The target was the cobalamin biosynthesis protein CbiX from unclassified Candidatus Riflebacteria.

Target sequence: MTTATYSLLVFHGSARETAGNAATSFADKLRSANCQRDFSICFLRGAEPVLDKAIATVIADGHKKLRLIPLFLLPGSHTSEEIPAIVERFRKENPAVEFEVCECLVHSPQFVDFVADQITRD

Starting nanobody sequence: QVQLQESGGGLVQAGGSLRLSCAASGRTISTFDAGWFRQAPGKEREFVATISSSGGSTYYTDSVKGRFTISRDNAKNTVYLQMNSLKPDDTAVYYCAAWPAYIVSRDGPKSSGYWGQGTQVTVSS

This is the structural model for those sequences.
């Protein structure tokens, strides 16, 4: 029995196999970087599992606090419309489950610092 | 559905070696992460080693580092655990498990995945 927040990394996804391989490779790097918690990867489209299935699986496994981390650079219809609509449907069906939807990467100070470093390095 | 069958267990003297195999059937496990877990009498099941679907990332519990090696052969749909320098404390039932790689876990998931029936490893002094 766990009350810890379970994270889902939400990629946009693509029919291209290289995009799915990149998401898996990034997840492996996170596991190697001493990430102390289990998490899942999922996709809005183009690769499995899609977001709906991933949320359903995590709820069925008994998690009550879900954090969706969009790995998108910029806000758009996915973050303003598509993801919220999916989450709202699950909220109505599962009132005991709490959802947090994180902001896109450009709103992260750590990501801004990374890009600034790339601009200024030799 | 995936079925997992362990083999290679048995009785061995301390300092000896064993190689465990976990053969998967029903479907390929090439997109699954996999691992070995063990349970001694009266103790909770513990993670021993895990390996990513590609074979590129492996993790070991501290007590087996340097002695055990997990590997996989996706063409044979099989996962292995090479156990060297065995100690009496390694005595346990060893279980193989496999889970979809999109569930990312260093120590293996707690409830998800497919599990074998186990193979006994007994290390005598």
């Amino acid at each position: 029995m766990t009350t810890a927040t379970y994270s889902l990394l939400v990629f946009h996804g693509s029919a291209r196999e290289t995009a799915g391989n990149a998401a898996t490779s990034f997840a492996d790097k996170l596991r190697s970087a001493n990430c102390q918690r289990d998490f899942s990867i999922c996709f809005l489209r183009g690769a499995e599992p899609v977001l709906d299935k991933a949320i359903a699986t995590v709820i069925a496994d008994g998690h009550k606090k879900l954090r969706l981390i969009p790995l998108f650079l910029l806000p758009g219809s996915h973050t303003s419309e598509e993801i919220p609509a999916i989450v709202e449907r699950f909220r109505k069906e599962n009132p005991a489950v709490e959802f947090e939807v994180c902001e896109c990467l450009v709103h992260s100070p750590q990501f801004v610092d990374f890009v600034a470093d790339q601009i200024t390095r030799d | 559905q995936v079925q997992l069958q362990e083999s290679g267990g048995g009785l061995v003297q301390a300092g000896g070696s064993l190689r465990l195999s976990c053969a998967a059937s029903g479907r390929t496990i090439s997109t699954f992460d996999a691992g070995w877990f063990r349970q001694a009498p009266g103790k909770e099941r513990e993670f021993v080693a895990t390996i990513s679907s590609s074979g590129g990332s492996t993790y070991y519990t501290d007590s087996v580092k340097g002695r055990f090696t997990i590997s996989r052969d996706n063409a044979k749909n099989t996962v292995y655990l090479q156990m060297n320098s065995l100690k009496p404390d390694d005595t346990a039932v060893y279980y193989c498990a496999a889970w979809p790689a999109y569930i990312v876990s260093r120590d293996g998931p707690k409830s998800s995945g497919y599990w074998g029936q186990g193979t006994q490893v007994t290390v005598s002094s």

All structures and binding outcomes below were predicted by a computational model, not measured.

The nanobody substitution T50→I, in CDR2, raised computed binding. T50 had made no consistent contact, whereas isoleucine just reached target R31, possibly giving its aliphatic stem a nonpolar neighbor. Several hydrogen bonds elsewhere also shifted, so the cause may not have been local. This mutant became the running best.

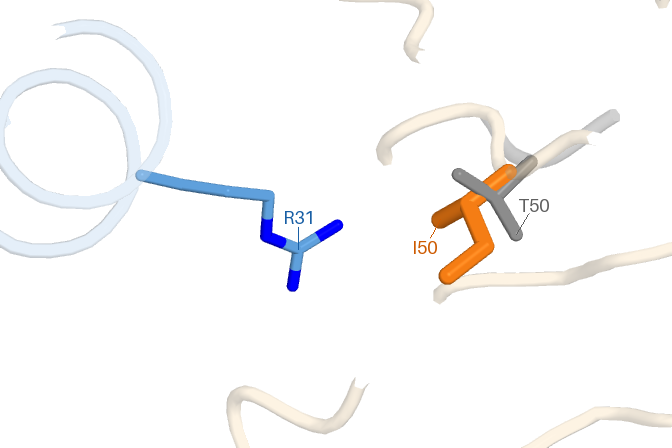
T50→I near target R31, with the old side chain in gray, the new one in orange and the target in blue. Throughout, dashed lines are the polar contacts of just the one model drawn; only those that persist from model to model count as bonds in the text.

With Y102→G in CDR3, the nanobody was predicted to bind far worse. The tyrosine had rested against target I41 and P49 while its backbone hydrogen-bonded to that of I41. The model could not place this mutant reliably, leaving the cause uncertain.

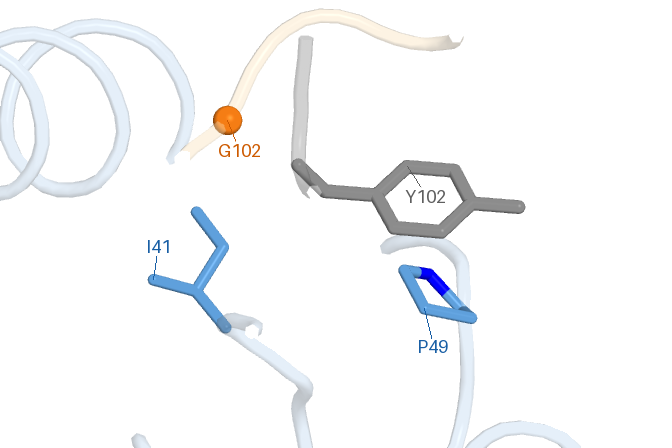
Y102→G overlaid on the earlier pose, with target I41 and P49.

S52→T + Y102→P was computed to be highly unfavorable, and no reliable complex emerged. Binder S52 had only grazed target D28. Proline lacks an amide hydrogen and restricts the backbone, so it may have disrupted pairing with target I41, although the substitutions were not separated.

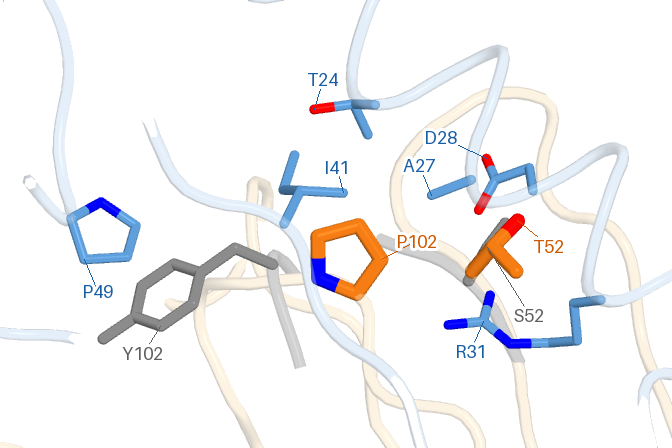
S52→T + Y102→P, with target D28, I41 and P49.

S52→R + V104→L left predicted binding about the same and was not kept. The arginine formed a salt bridge with target D28, and the leucine added target A27 to valine's contacts with R31 and F39. Lost hydrogen bonds from binder Y59 and R106 may have offset these gains.

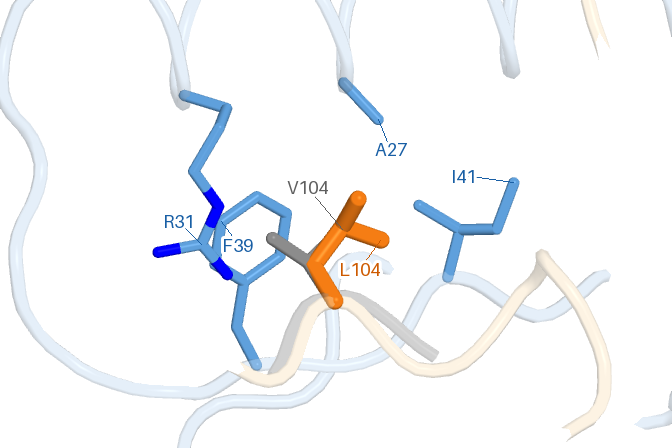
V104→L among target A27, R31 and F39.

S111→F, in CDR3, was predicted to destabilize the complex. Serine had hydrogen-bonded to target D61 through both backbone and side chain, whereas phenylalanine merely lay against it. A nonpolar ring was probably a poor replacement for a hydroxyl beside this carboxylate, even though binder S112 gained a bond to D61.

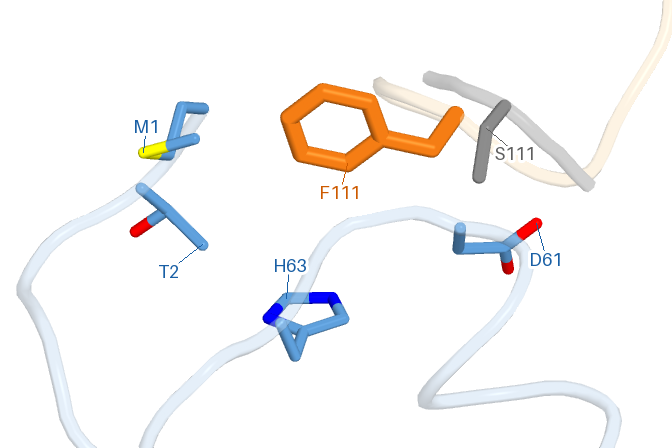
S111→F near target D61 and H63, with the old binder overlaid on the new pose.

The Y59→K + V104→Y mutant was less likely to bind, by the model. Binder Y59 had lain against target R31 and hydrogen-bonded to S32 and the D28 backbone, but lysine only brushed the like-charged R31. The new Y104 kept valine's contacts and added target A27 and D28, suggesting, without isolating it, that the cost arose at position 59.

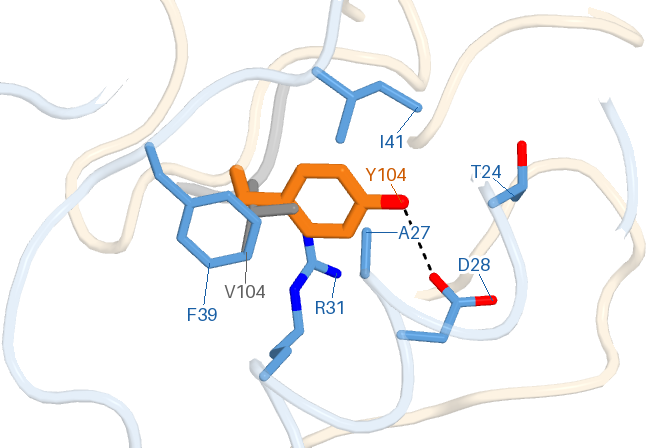
V104→Y among target A27, D28, R31 and F39.

Y59→W, in CDR2, was predicted to stabilize the complex and joined T50→I in the running best. Tryptophan preserved the contact with target R31 and the hydrogen bond to S32, and traded the bond to the D28 backbone for packing against that residue. Its larger ring probably covered this helix surface more fully.

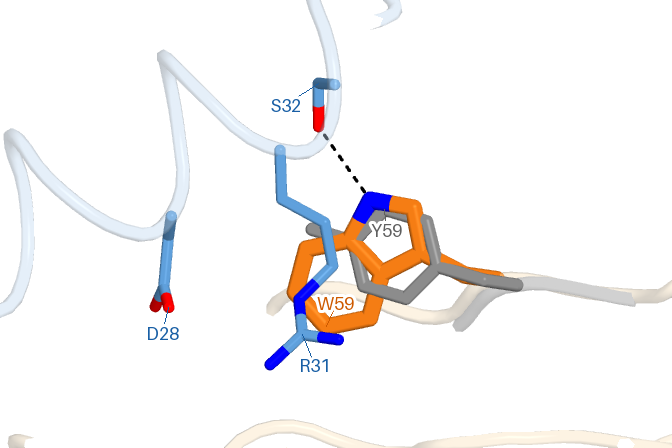
Y59→W beside target D28, R31 and S32.

After I50→H, computed binding went down. Histidine engaged target R31 more closely than isoleucine had, adding a hydrogen bond, but the backbone of binder S105 lost its own bond to R31. A polar ring here may have competed with CDR3 for the arginine.

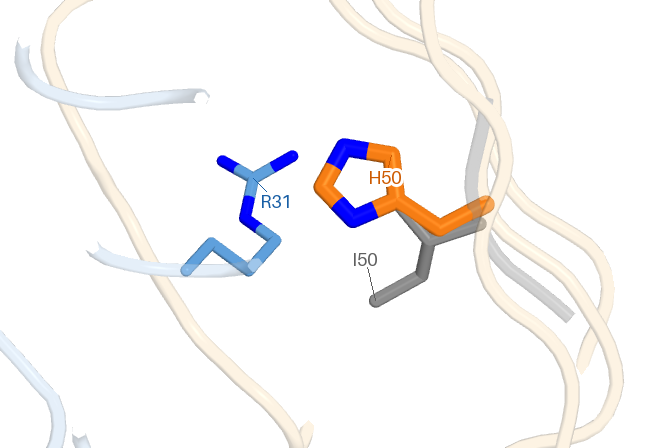
I50→H beside target R31.

S52→G + S112→A made no appreciable difference to predicted binding, and the running best stood. Glycine gave up a marginal contact with target D28, while alanine, like the serine before it, only skimmed target T57. Neither hydroxyl appeared important.

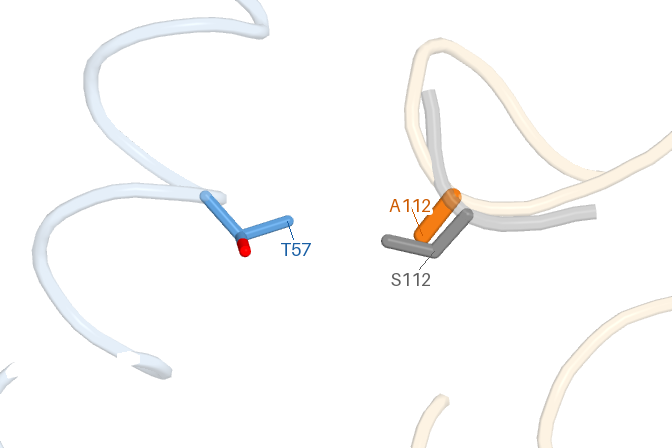
S112→A near target T57.

Y102→G + S105→Q sharply raised computed binding and was carried into the running best. G102 lost the ring's packing against target I41 and P49 but kept the backbone pairing with I41. Binder S105 had hydrogen-bonded to target R31 and D38; glutamine instead bonded to Y6 and lay against Y6 and D38. Binder A101 also gained contact with target T24, and binder I103 with target R31 and S40, suggesting that the loop had settled closer. Because Y102→G alone had been highly unfavorable, its effect apparently depended on Q105, the intervening W59, or both.

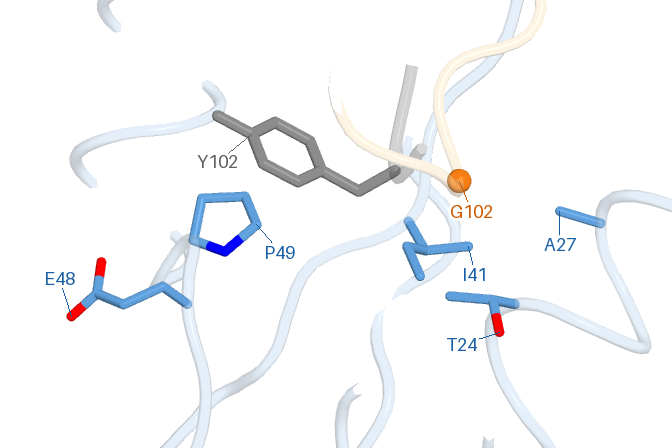
Y102→G, with target T24, I41 and P49.

K110→D + S111→T made binding far less likely, by the model, which found no dependable placement. Both original residues had hydrogen-bonded to target D61. Aspartate could have repelled that carboxylate, but a contribution from the branched threonine could not be excluded.

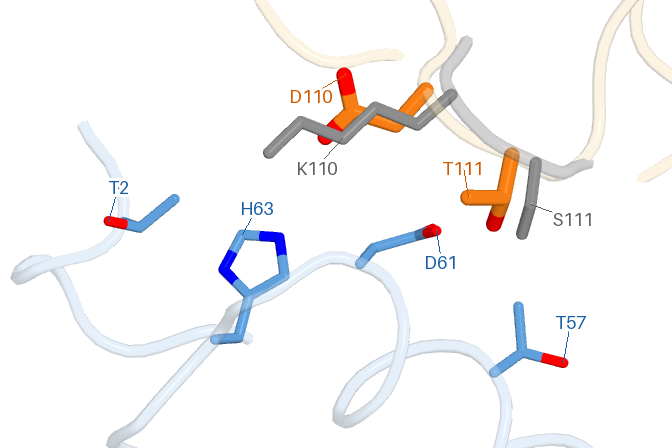
K110→D + S111→T overlaid on the earlier pose, with target T57, D61 and H63.

S111→R was computed to be roughly neutral and was not adopted. Arginine retained the backbone bond to target D61, replaced the hydroxyl's bond with a salt bridge and reached target A60. The cost of ordering and desolvating a long, charged side chain may have canceled the benefit.

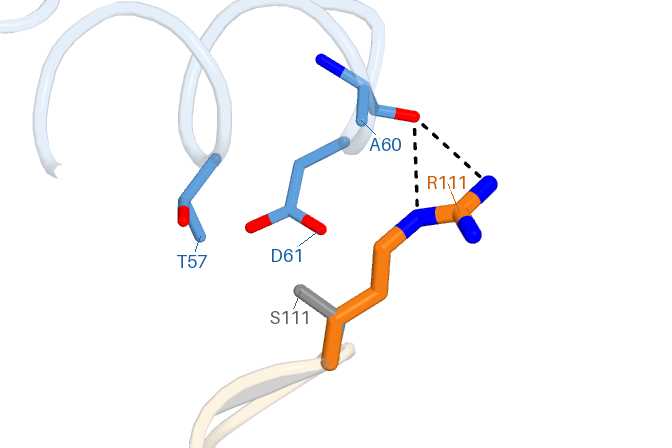
S111→R beside target A60 and D61.

R106→Y + S111→E was predicted to destabilize the complex severely. Tyrosine kept arginine's backbone bond to target D38 and added packing against Q36 and R37. Glutamate lost serine's side-chain bond to target D61 and placed a negative charge beside it. Repulsion was a plausible cause, though neither substitution was tested alone.

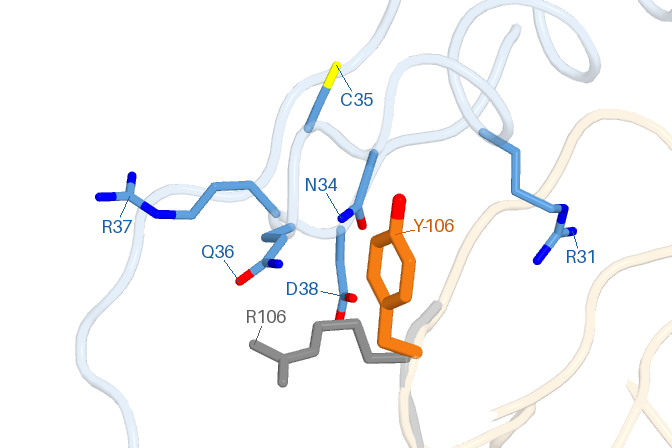
R106→Y beside target Q36, R37 and D38.

With D107→P, computed binding fell steeply, and the mutant could not be positioned with confidence. The aspartate's faint contact with target M1 did not explain so large an effect. Proline may instead have distorted CDR3.

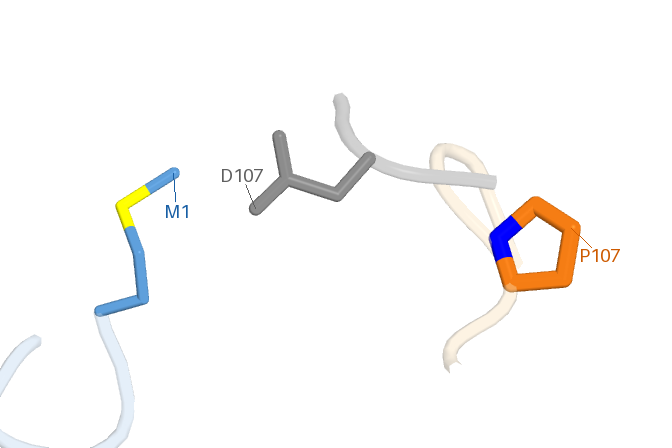
D107→P overlaid on the earlier pose, with target M1.

The G102→S mutant was predicted to bind much worse. Serine maintained backbone pairing with target I41 and added packing against I41 and P49, yet binder A101 lost its contact with target T24, and binder I103 lost those with R31 and S40. Even a small side chain seemed to push its neighbors off the surface.

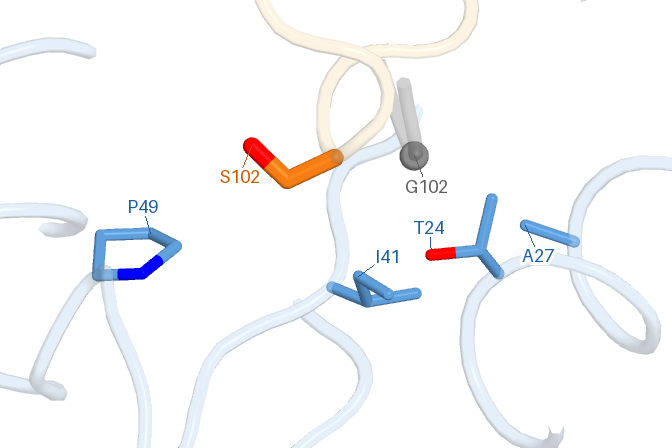
G102→S, with target T24, I41 and P49.

R106→Q + K110→L was computed to be strongly unfavorable and gave no trustworthy complex. Binder R106 had bonded to target D38 through its backbone, and binder K110 had lain against target D61 and bonded to its backbone. Removing positive charges near these acidic residues may have been responsible, but each substitution's share was unresolved.

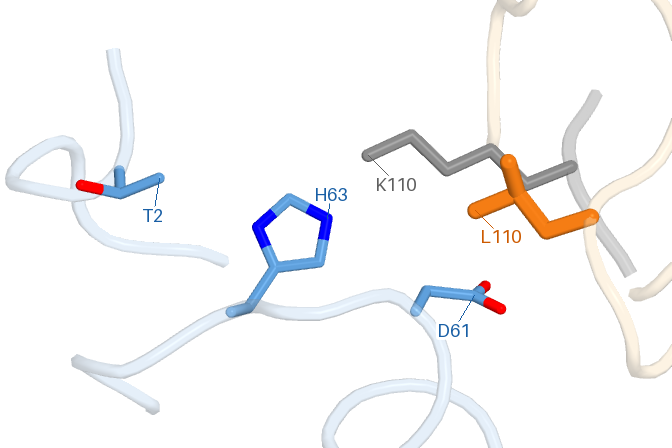
K110→L near target T2, D61 and H63.

I103→Q lowered computed binding. Glutamine retained both the backbone bond to target R31 and the packing against S40, so the contacts offered no explanation. The β-branched isoleucine may have better supported an extended backbone.

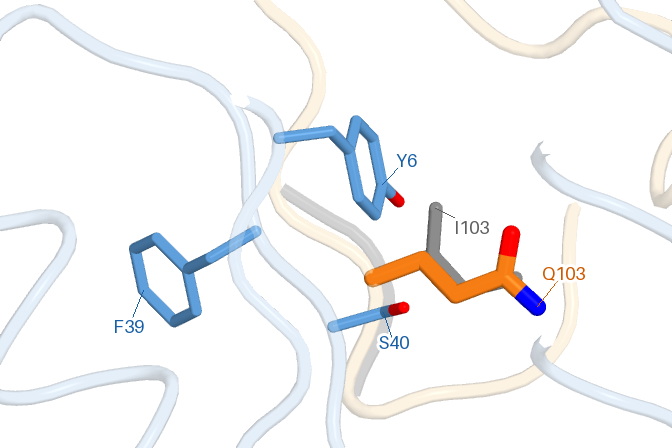
I103→Q near target Y6, F39 and S40.

G102→I left the nanobody much less likely to bind, by the model. Like serine, isoleucine kept the backbone pairing and filled the space by target I41 and P49, while binder I103 lost its backbone bond to target R31. This again suggested that the loop, in this arrangement, fitted best without a side chain at 102.

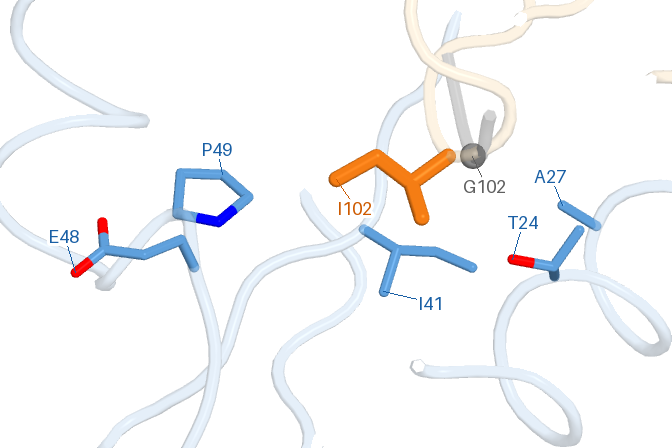
G102→I, with target T24, I41 and P49.

The best design overall carried T50→I + Y59→W + Y102→G + S105→Q. It was predicted to bind far better than the starting nanobody, with a confidently modeled interface.

Final sequence: QVQLQESGGGLVQAGGSLRLSCAASGRTISTFDAGWFRQAPGKEREFVAIISSSGGSTWYTDSVKGRFTISRDNAKNTVYLQMNSLKPDDTAVYYCAAWPAGIVQRDGPKSSGYWGQGTQVTVSS

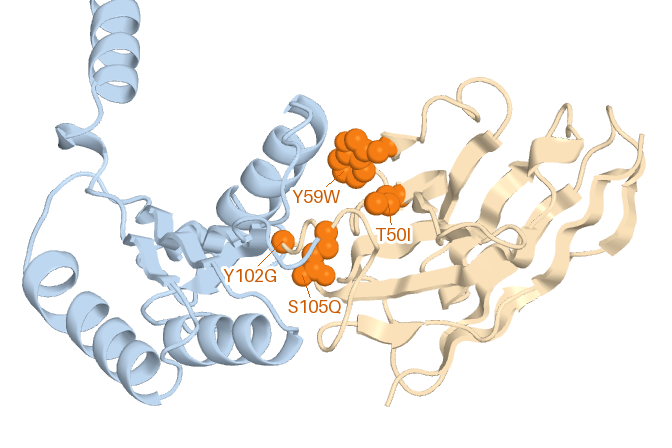
The final complex, with the target in pale blue, the nanobody in pale orange and side chains that differ from the start as orange spheres.

Overall, the predictions favored a CDR3 that paired with the target strand at F39 and I41 through the backbones of binder residues 104 and 102. Glycine was preferred at 102 when accompanied by W59 and by Q105, which reached target Y6 and D38. Isoleucine suited 103, and valine sufficed at 104. On the target helix, R31 formed a salt bridge with binder D33 and was best flanked by a nonpolar residue at 50 and a large aromatic at 59. Target D61 was best served by binder K110 and a hydrogen-bond donor, serine or arginine, at 111.

The predictions disfavored adding a side chain back at 102, as well as histidine at 50, glutamine at 103, proline at 107 and phenylalanine at 111. Paired substitutions also argued, less directly, against lysine at 59, acidic residues near target D61 and removal of the positive charges at 106 and 110. Extra contacts at one position were generally not rewarded when backbone hydrogen bonds were lost nearby.